Nanobody mutations against a bacterial ferredoxin

Target ferredoxin: MSEEVQAKKIVVDQDICIGCGGCVSVAPDYFELNDEGKSVVIKEYNESDQKLIEEAITACPVQAISLE

Starting nanobody (VHH): QVQLVESGGGVVQAGGSLRLSCAASGSIAHILYMAWYRQAPGNVRRLVAAIVMDHGNTNYEDSVRGRFTISRDNAENTVSLQMNSLKPEDTAIYYCNVGYIDAYYGRFADSWGQGTQVTVSS

The predicted pose of the binder on its target:
């Protein structure tokens, strides 16, 4: 269970995403490309994976991914 | 292990054009994207344009849309930025960036060029 006071959520902006595949390559358990070639989230954020998700965010050149 | 070779910067009059080029080499299994960023004095480095190497989808900063064109050459692992109708506000150091799958580890990595100065005089 997450110990965080406020649960964070991974969000991919579908308008900004260009389908580069960087986030999928970094964190394949969390992201996949949909039929439109855009990244979608497939797993709820687990804070034990914070570093991995930050790497996936950085892998996106258009900054389509955030933690809210 | 990945080297980026940038070229094409320089000094140009407002309204002029420049073409930047960047070639990636080294331990690369697959290139995912290539991009150009720029950094003006006193500012953070910001994305100018990006291109997905497999299918060619692009993204442009609003201020360059319609004036700049990013293009790729998959055979040469090269990205180019054609910059037309240049304005003094485009003055910055331009950096090439590549996101790729490393051939040795099979994992995502990225690399940056050393930067090339573009100066647009009024």
């Amino acid at each position: 269970m997450s110990e965080e006071v406020q649960a964070k959520k991974i969000v991919v902006d579908q308008d900004i995403c260009i389908g580069c595949g960087g986030c999928v390559s970094v964190a394949p358990d969390y992201f996949e490309l949909n039929d439109e070639g855009k990244s979608v989230v497939i797993k709820e954020y687990n804070e034990s994976d914070q570093k991995l998700i930050e790497e996936a965010i950085t892998a996106c050149p258009v900054q389509a991914i955030s933690l809210e | 292990q990945v080297q980026l070779v940038e070229s094409g910067g320089g000094v140009v009059q407002a309204g002029g054009s420049l073409r930047l080029s960047c070639a990636a080499s080294g331990s690369i299994a697959h290139i995912l994207y290539m991009a150009w960023y720029r950094q003006a004095p006193g500012n953070v480095r910001r994305l100018v344009a990006a291109i997905v190497m497999d299918h060619g989808n692009t993204n442009y900063e609003d201020s360059v849309r319609g004036r700049f064109t990013i293009s790729r050459d998959n055979a040469e692992n090269t990205v180019s930025l054609q910059m037309n109708s240049l304005k003094p506000e485009d003055t910055a150091i331009y950096y090439c960036n590549v996101g790729y799958i490393d051939a040795y580890y099979g994992r995502f990595a990225d690399s940056w060029g050393q930067g090339t100065q573009v100066t647009v005089s009024s």

The site on the ferredoxin centered on the Ile18-Gly19-Cys20-Gly21 loop, the helix carrying Gly22, Ser25 and Val26, and a neighboring stretch from Thr58 to Val62. It offered mostly small or nonpolar side chains and exposed backbone. Numbering is sequential along each chain rather than by an antibody scheme, and all mutations were in the nanobody. The complexes were modeled, so structures and binding outcomes alike are predictions, not measurements.

1. Ile101→Met changed a CDR3 residue that only grazed target Ser25. The mutant ranked about level with the starting design, which remained the baseline. Methionine did pack against Ser25, but extra nonpolar contact with a small polar side chain was apparently worth little.

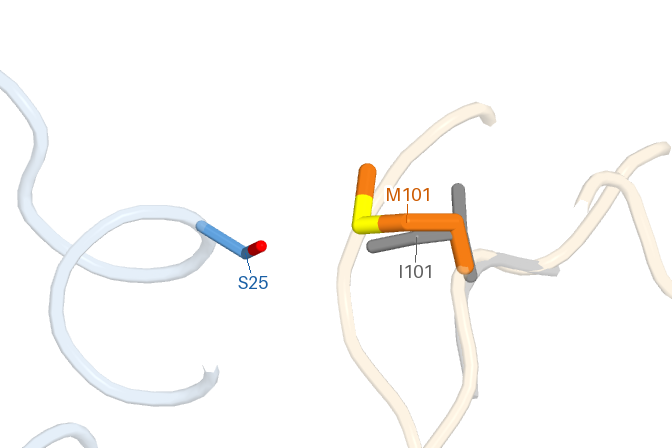
Ile101→Met beside target Ser25, with the old side chain in gray, the new one in orange and the target in blue. The close-ups each come from a single predicted structure, whose polar contacts are dashed; only those that persist from model to model count as bonds in the text.

2. Leu32→His in CDR1 was paired with Val52→Leu in CDR2. Leu32 had brushed target Cys20, Gly21, Gly22 and Ser25, while Val52 rested on Ile18, Gly19 and Cys20. Predicted affinity fell, and neither mutation was kept. No reliable pose emerged, so it is only a guess that the longer leucine crowded the target loop or that histidine was too polar for its patch.

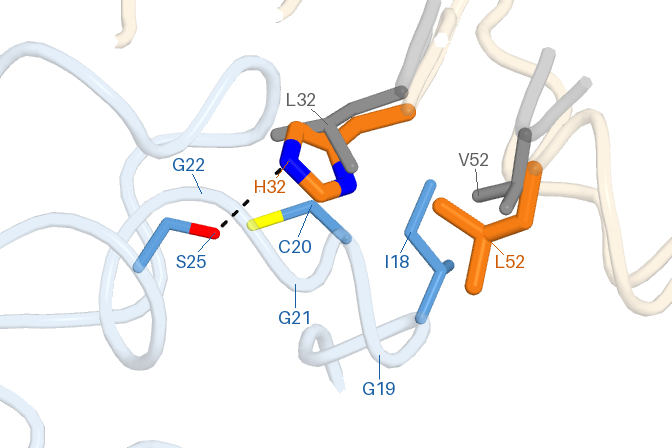
Val52→Leu and Leu32→His with target Ile18 through Gly22 and Ser25.

3. This mutant combined Thr58→Ile, Ile101→Glu and Phe108→Leu. The nanobody's Thr58 and Ile101 lightly touched target Ile18 and Ser25, respectively, and Phe108 in CDR3 lay against Gly22, Val26 and Ala59. It ranked worse than the baseline. The complex could not be modeled with confidence. Losing the ring from a nonpolar patch was a plausible cause, though the mutations could not be separated.

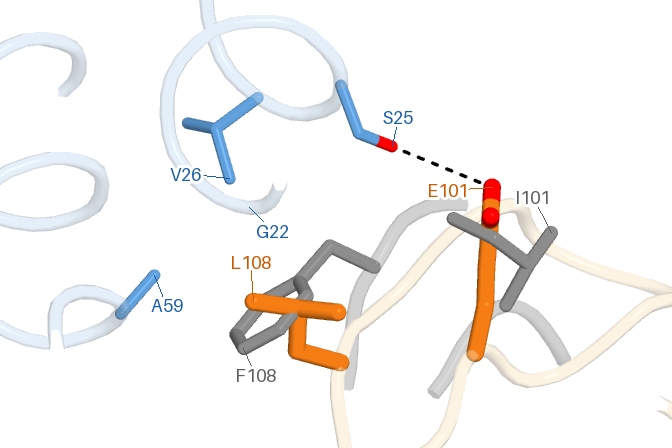
Phe108→Leu and Ile101→Glu near target Gly22, Ser25, Val26 and Ala59.

4. Ala50→Ser, Asn57→Glu and Phe108→Tyr came together. Ala50 sat at the edge of target Ile18 and Val62, Asn57 packed against Ile18 and hydrogen-bonded to its backbone, and Phe108 covered Gly22, Val26 and Ala59. Computed binding went down. There was no trustworthy pose to inspect, but each mutation added a hydroxyl or a charge near nonpolar surface, where burial may have been costly.

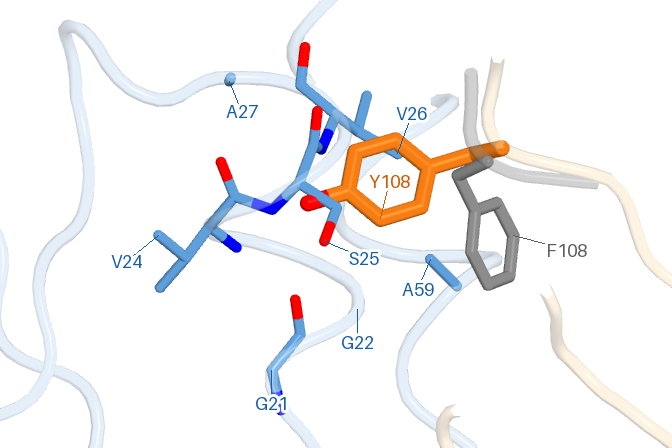
Phe108→Tyr, superimposed on the baseline pose, with target residues including Gly22, Ser25, Val26 and Ala59.

5. Leu32→Glu and Tyr33→Glu altered adjacent CDR1 positions. Leu32 had skimmed target Cys20 through Gly22 and Ser25, and Tyr33 had pressed against Cys20 and Pro61. The pair ranked worse, with no dependable placement on the target. Carboxylates are expensive to pull out of water, and this uncharged patch probably offered little in return.

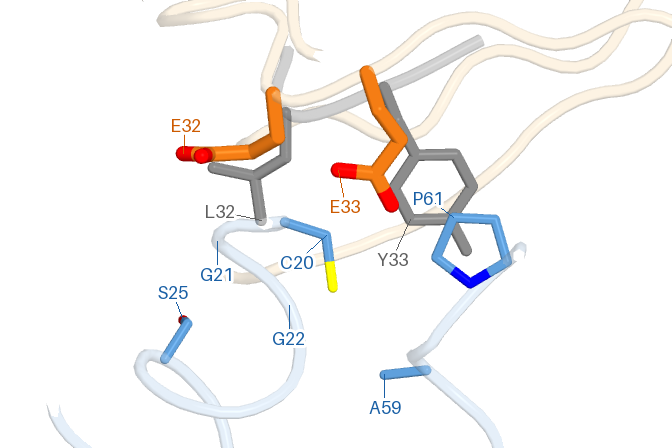
Tyr33→Glu and Leu32→Glu facing target Cys20 through Gly22, Ser25, Ala59 and Pro61.

6. Thr58→Arg and Asn59→Gln were both in CDR2, where Thr58 had grazed target Ile18 and Asn59 had packed against Ile18 and Val62. Predicted affinity rose, and this mutant became the baseline. Arg58 still made only glancing contact with Ile18, while Gln59 kept Val62 and gave up Ile18. These contacts did not explain the gain, and neither mutation could be credited alone.

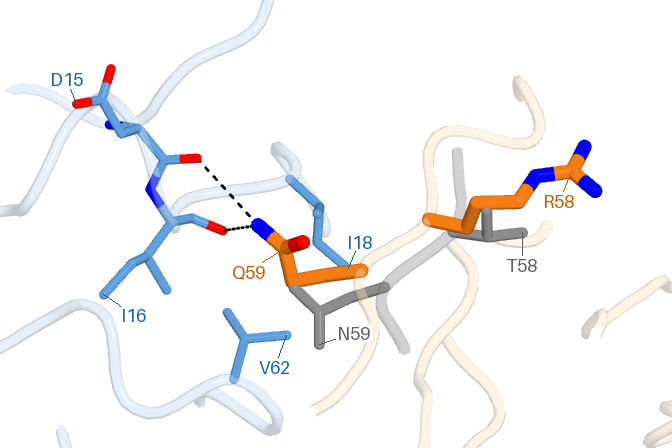
Asn59→Gln and Thr58→Arg with target Asp15, Ile16, Ile18 and Val62.

7. Leu32→Phe was combined with Ile101→Asn and Asp110→Met. In the baseline, Leu32 lightly touched target Cys20 through Gly22, Ile101 brushed Ser25, and Asp110 had no consistent partner. The mutant ranked better, and all three mutations were carried forward. Phe32 packed across Cys20, Gly21, Gly22 and Ser25, Asn101 hydrogen-bonded to Ser25, and Met110 just reached target Thr58 and Ala59. Glycines leave backbone open to a flat ring, and an amide suits a serine hydroxyl, so either change could have helped.

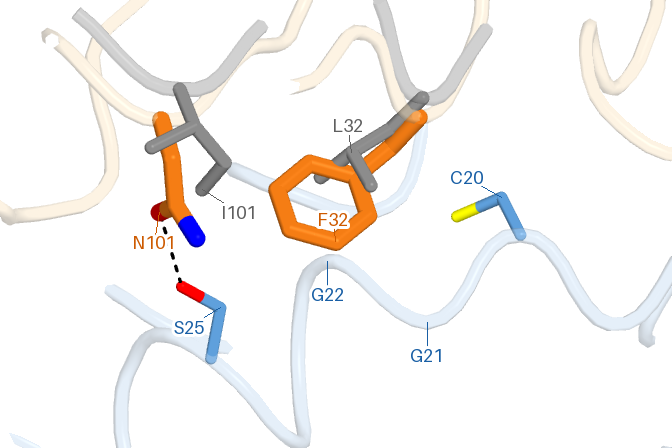
Leu32→Phe and Ile101→Asn beside target Cys20, Gly21, Gly22 and Ser25.

8. Next came Val52→Ile, Asn101→Thr and Phe108→Leu. Val52 had rested on target Ile18 through Cys20, Asn101 had bonded to Ser25, and Phe108 had covered Gly22, Val26 and Ala59. Computed binding went down sharply, and the pose became uncertain. Extra bulk at 52, shorter reach at 101 and the missing ring at 108 were all possible contributors.

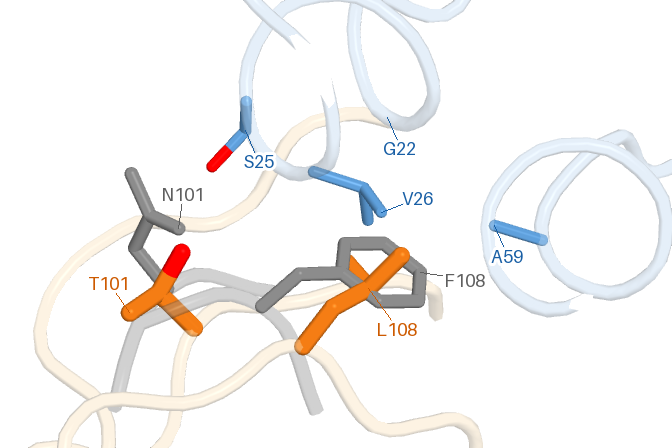
Phe108→Leu and Asn101→Thr with target Gly22, Ser25, Val26 and Ala59.

9. Asn57→Arg and Phe108→Val replaced the amide bonded to the backbone of target Ile18 and the ring lying on Gly22, Val26 and Ala59. This mutant ranked far worse. Without a credible pose the cause remained speculative, but arginine may have been too long to reproduce the backbone bond, and valine too short to span the nonpolar patch.

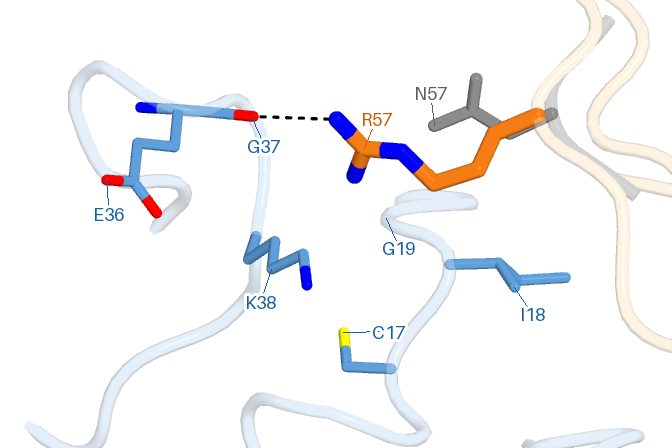
Asn57→Arg near target Cys17 through Gly19 and Glu36 through Lys38.

10. Val52→Ala, on its own, trimmed the side chain that sat against target Ile18, Gly19 and Cys20. Predicted affinity rose by a large margin, making this the new baseline. Ala52 kept Ile18 and Cys20 but no longer packed against Gly19, and nanobody Gln59 gained hydrogen bonds to the backbone of target Asp15 and Ile16. The smaller residue likely let CDR2 settle more snugly against the loop, giving up some local packing for better contacts nearby.

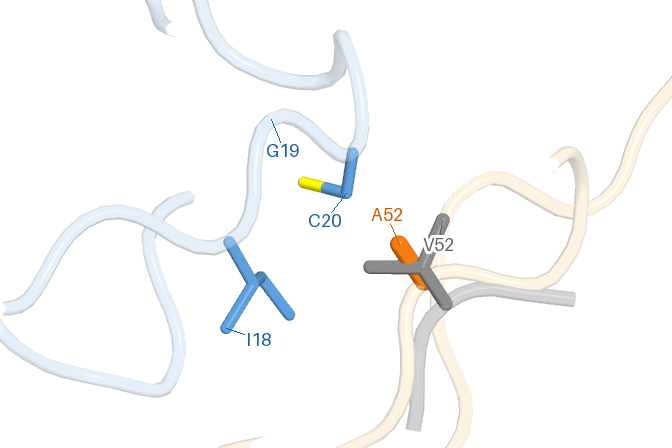
Val52→Ala against target Ile18, Gly19 and Cys20.

11. Phe32→Ile, Asn101→Leu and Phe108→Leu put aliphatic side chains at three positions. Phe32 had covered target Cys20 through Gly22 and Ser25, Asn101 had bonded to Ser25, and Phe108 had met Gly22, Val26 and Ala59. The result was a steep fall in predicted affinity, with no well-defined complex. Leucine cannot make a side-chain hydrogen bond, and removing both rings probably cost packing too.

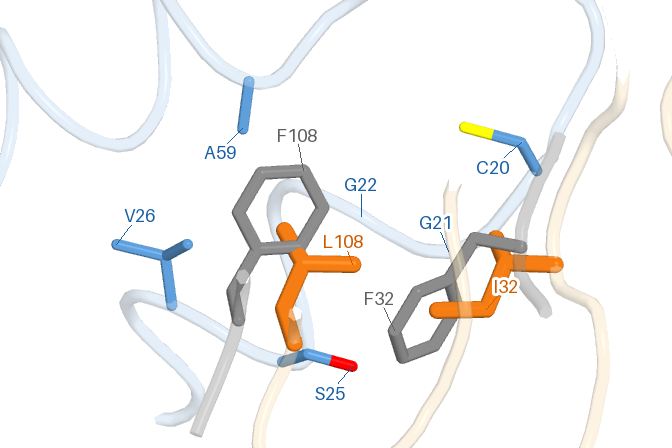
Phe32→Ile and Phe108→Leu with target Cys20 through Gly22, Ser25, Val26 and Ala59.

12. Phe32→Ile was then made alone, replacing the ring over target Cys20, Gly21, Gly22 and Ser25. It ranked far worse than the baseline. Ile32 still packed against Cys20 through Gly22 but lost Ser25. Hydrophobicity was evidently not enough here, and the reach and flat face of phenylalanine seemed to matter.

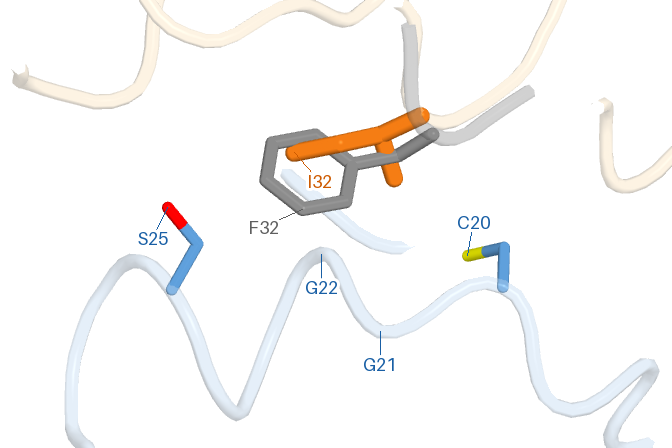
Phe32→Ile beside target Cys20, Gly21, Gly22 and Ser25.

13. This mutant carried Phe32→Tyr, Asn57→Thr and Phe108→Leu. The two rings had shared target Gly22, with Phe32 extending over Cys20, Gly21 and Ser25 and Phe108 over Val26 and Ala59, while Asn57 bonded to the Ile18 backbone. Computed binding went down. Tyr32 and Leu108 kept the same packing partners, and Tyr32 gained a hydrogen bond to Ser25 as nanobody Asn101 lost its own. Thr57 touched Ile18 without the backbone bond. A new salt bridge from nanobody Arg107 to target Glu55 apparently could not offset the lost bonds or the smaller side chain at 108.

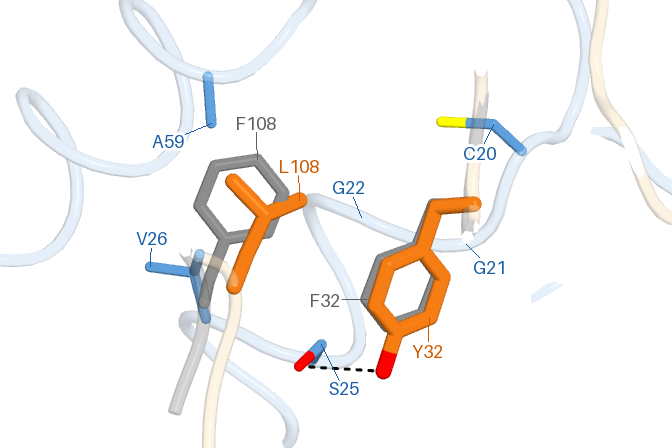
Phe32→Tyr and Phe108→Leu near target Cys20 through Gly22, Ser25, Val26 and Ala59.

14. Phe32→Thr was paired with Arg58→Trp. Phe32 had spanned target Cys20 through Gly22 and Ser25, whereas Arg58 only skimmed Ile18. Predicted affinity fell a long way. Thr32 lost the packing against Ser25, Trp58 stayed peripheral, and nanobody Gln59 picked up contact with Ile18. The resemblance to Phe32→Ile made the short, branched residue at 32 the likelier cause.

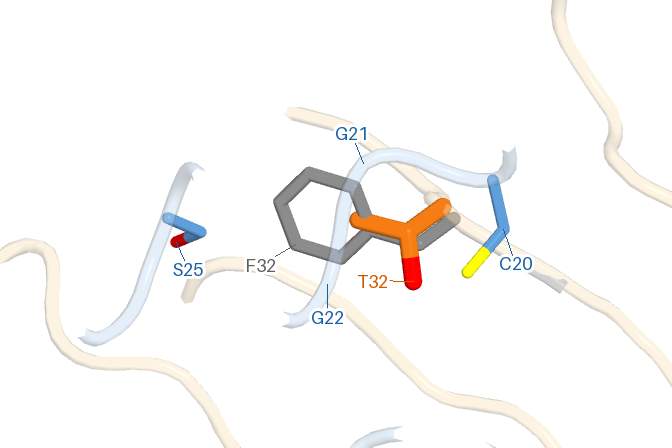
Phe32→Thr with target Cys20, Gly21, Gly22 and Ser25.

15. Phe32→Met, Tyr33→Trp and Phe108→His changed three aromatics. Phe32 had lain along target Cys20 through Gly22 and Ser25, Tyr33 on Cys20 and Pro61, and Phe108 on Gly22, Val26 and Ala59. The combination ranked far worse. Met32 made only faint contact and His108 lost Gly22, although Trp33 kept its packing and added a hydrogen bond to the Ala59 backbone. Poorer coverage of the glycines probably outweighed that bond.

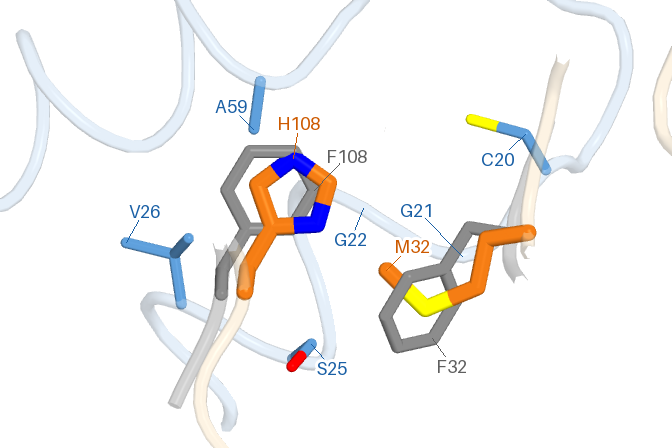
Phe32→Met and Phe108→His facing target Cys20 through Gly22, Ser25, Val26 and Ala59.

16. Phe32→Tyr and Tyr33→Asp were joined by the reversion Ala52→Val. Phe32 had covered target Cys20 through Gly22 and Ser25, Tyr33 had met Cys20 and Pro61, and Ala52 had touched Ile18 and Cys20. Computed binding went down heavily. Tyr32 added a hydrogen bond to Ser25, Asp33 stayed against Cys20 and Pro61, and nanobody Met110 packed against target Thr58. Val52 regained Gly19, while Gln59 lost its bonds to target Asp15 and Ile16, reversing what happened in mutant 10. That probably hurt, as may the charge at 33.

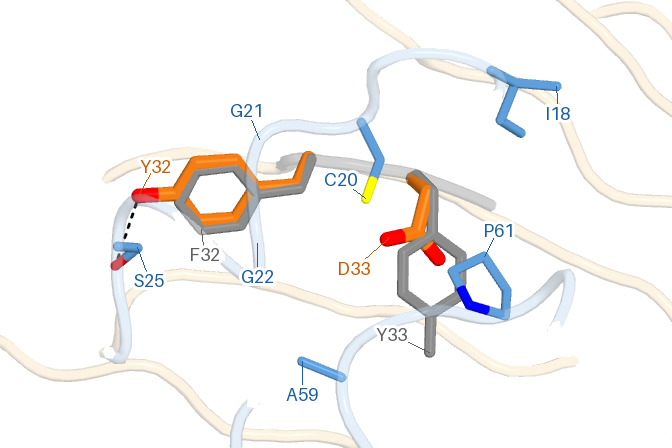
Phe32→Tyr and Tyr33→Asp with target Ile18, Cys20 through Gly22, Ser25, Ala59 and Pro61.

The best design overall was mutant 10, carrying Leu32→Phe, Val52→Ala, Thr58→Arg, Asn59→Gln, Ile101→Asn and Asp110→Met. It ranked far better than the start, and its modeled interface was of moderate confidence.

Final nanobody: QVQLVESGGGVVQAGGSLRLSCAASGSIAHIFYMAWYRQAPGNVRRLVAAIAMDHGNRQYEDSVRGRFTISRDNAENTVSLQMNSLKPEDTAIYYCNVGYNDAYYGRFAMSWGQGTQVTVSS

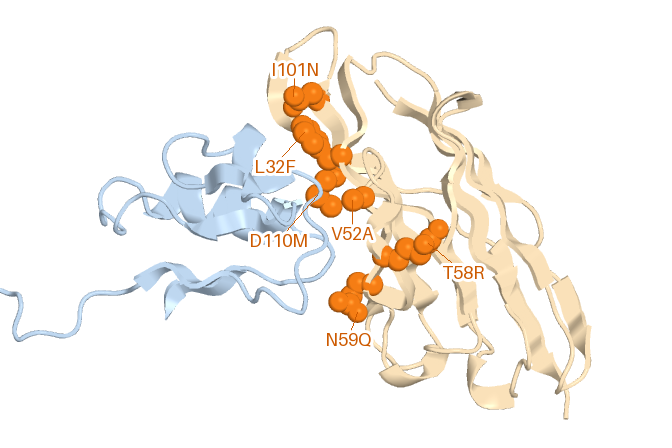
The whole final complex, with the ferredoxin in pale blue, the nanobody in pale orange and side chains that differ from the start as orange spheres.

Against this ferredoxin, the predictions favored flat rings over the glycine-rich surface and a small residue against the Ile18 loop. The clearest evidence came from single mutations, in which phenylalanine far outranked isoleucine at nanobody position 32 and alanine far outranked valine at 52. Tyr33 on target Cys20 and Pro61, and Phe108 on Gly22, Val26 and Ala59, also looked worth keeping, though they were only ever replaced alongside other mutations.

Around that core, the favored design used polar side chains to reach target backbone: Tyr37 to Pro61, His55 to Gly19, Asn57 to Ile18, and Gln59 to Asp15 and Ile16. Asn101 bonded to target Ser25, while Leu47 and Ala50 packed against Val62 and Pro61, respectively. Nanobody Tyr37, Leu47 and His55 were never varied. The predictions argued against bulk at 52 and short branched residues at 32, and more tentatively against acids at 32 or 33 and giving up the amides at 57 and 101.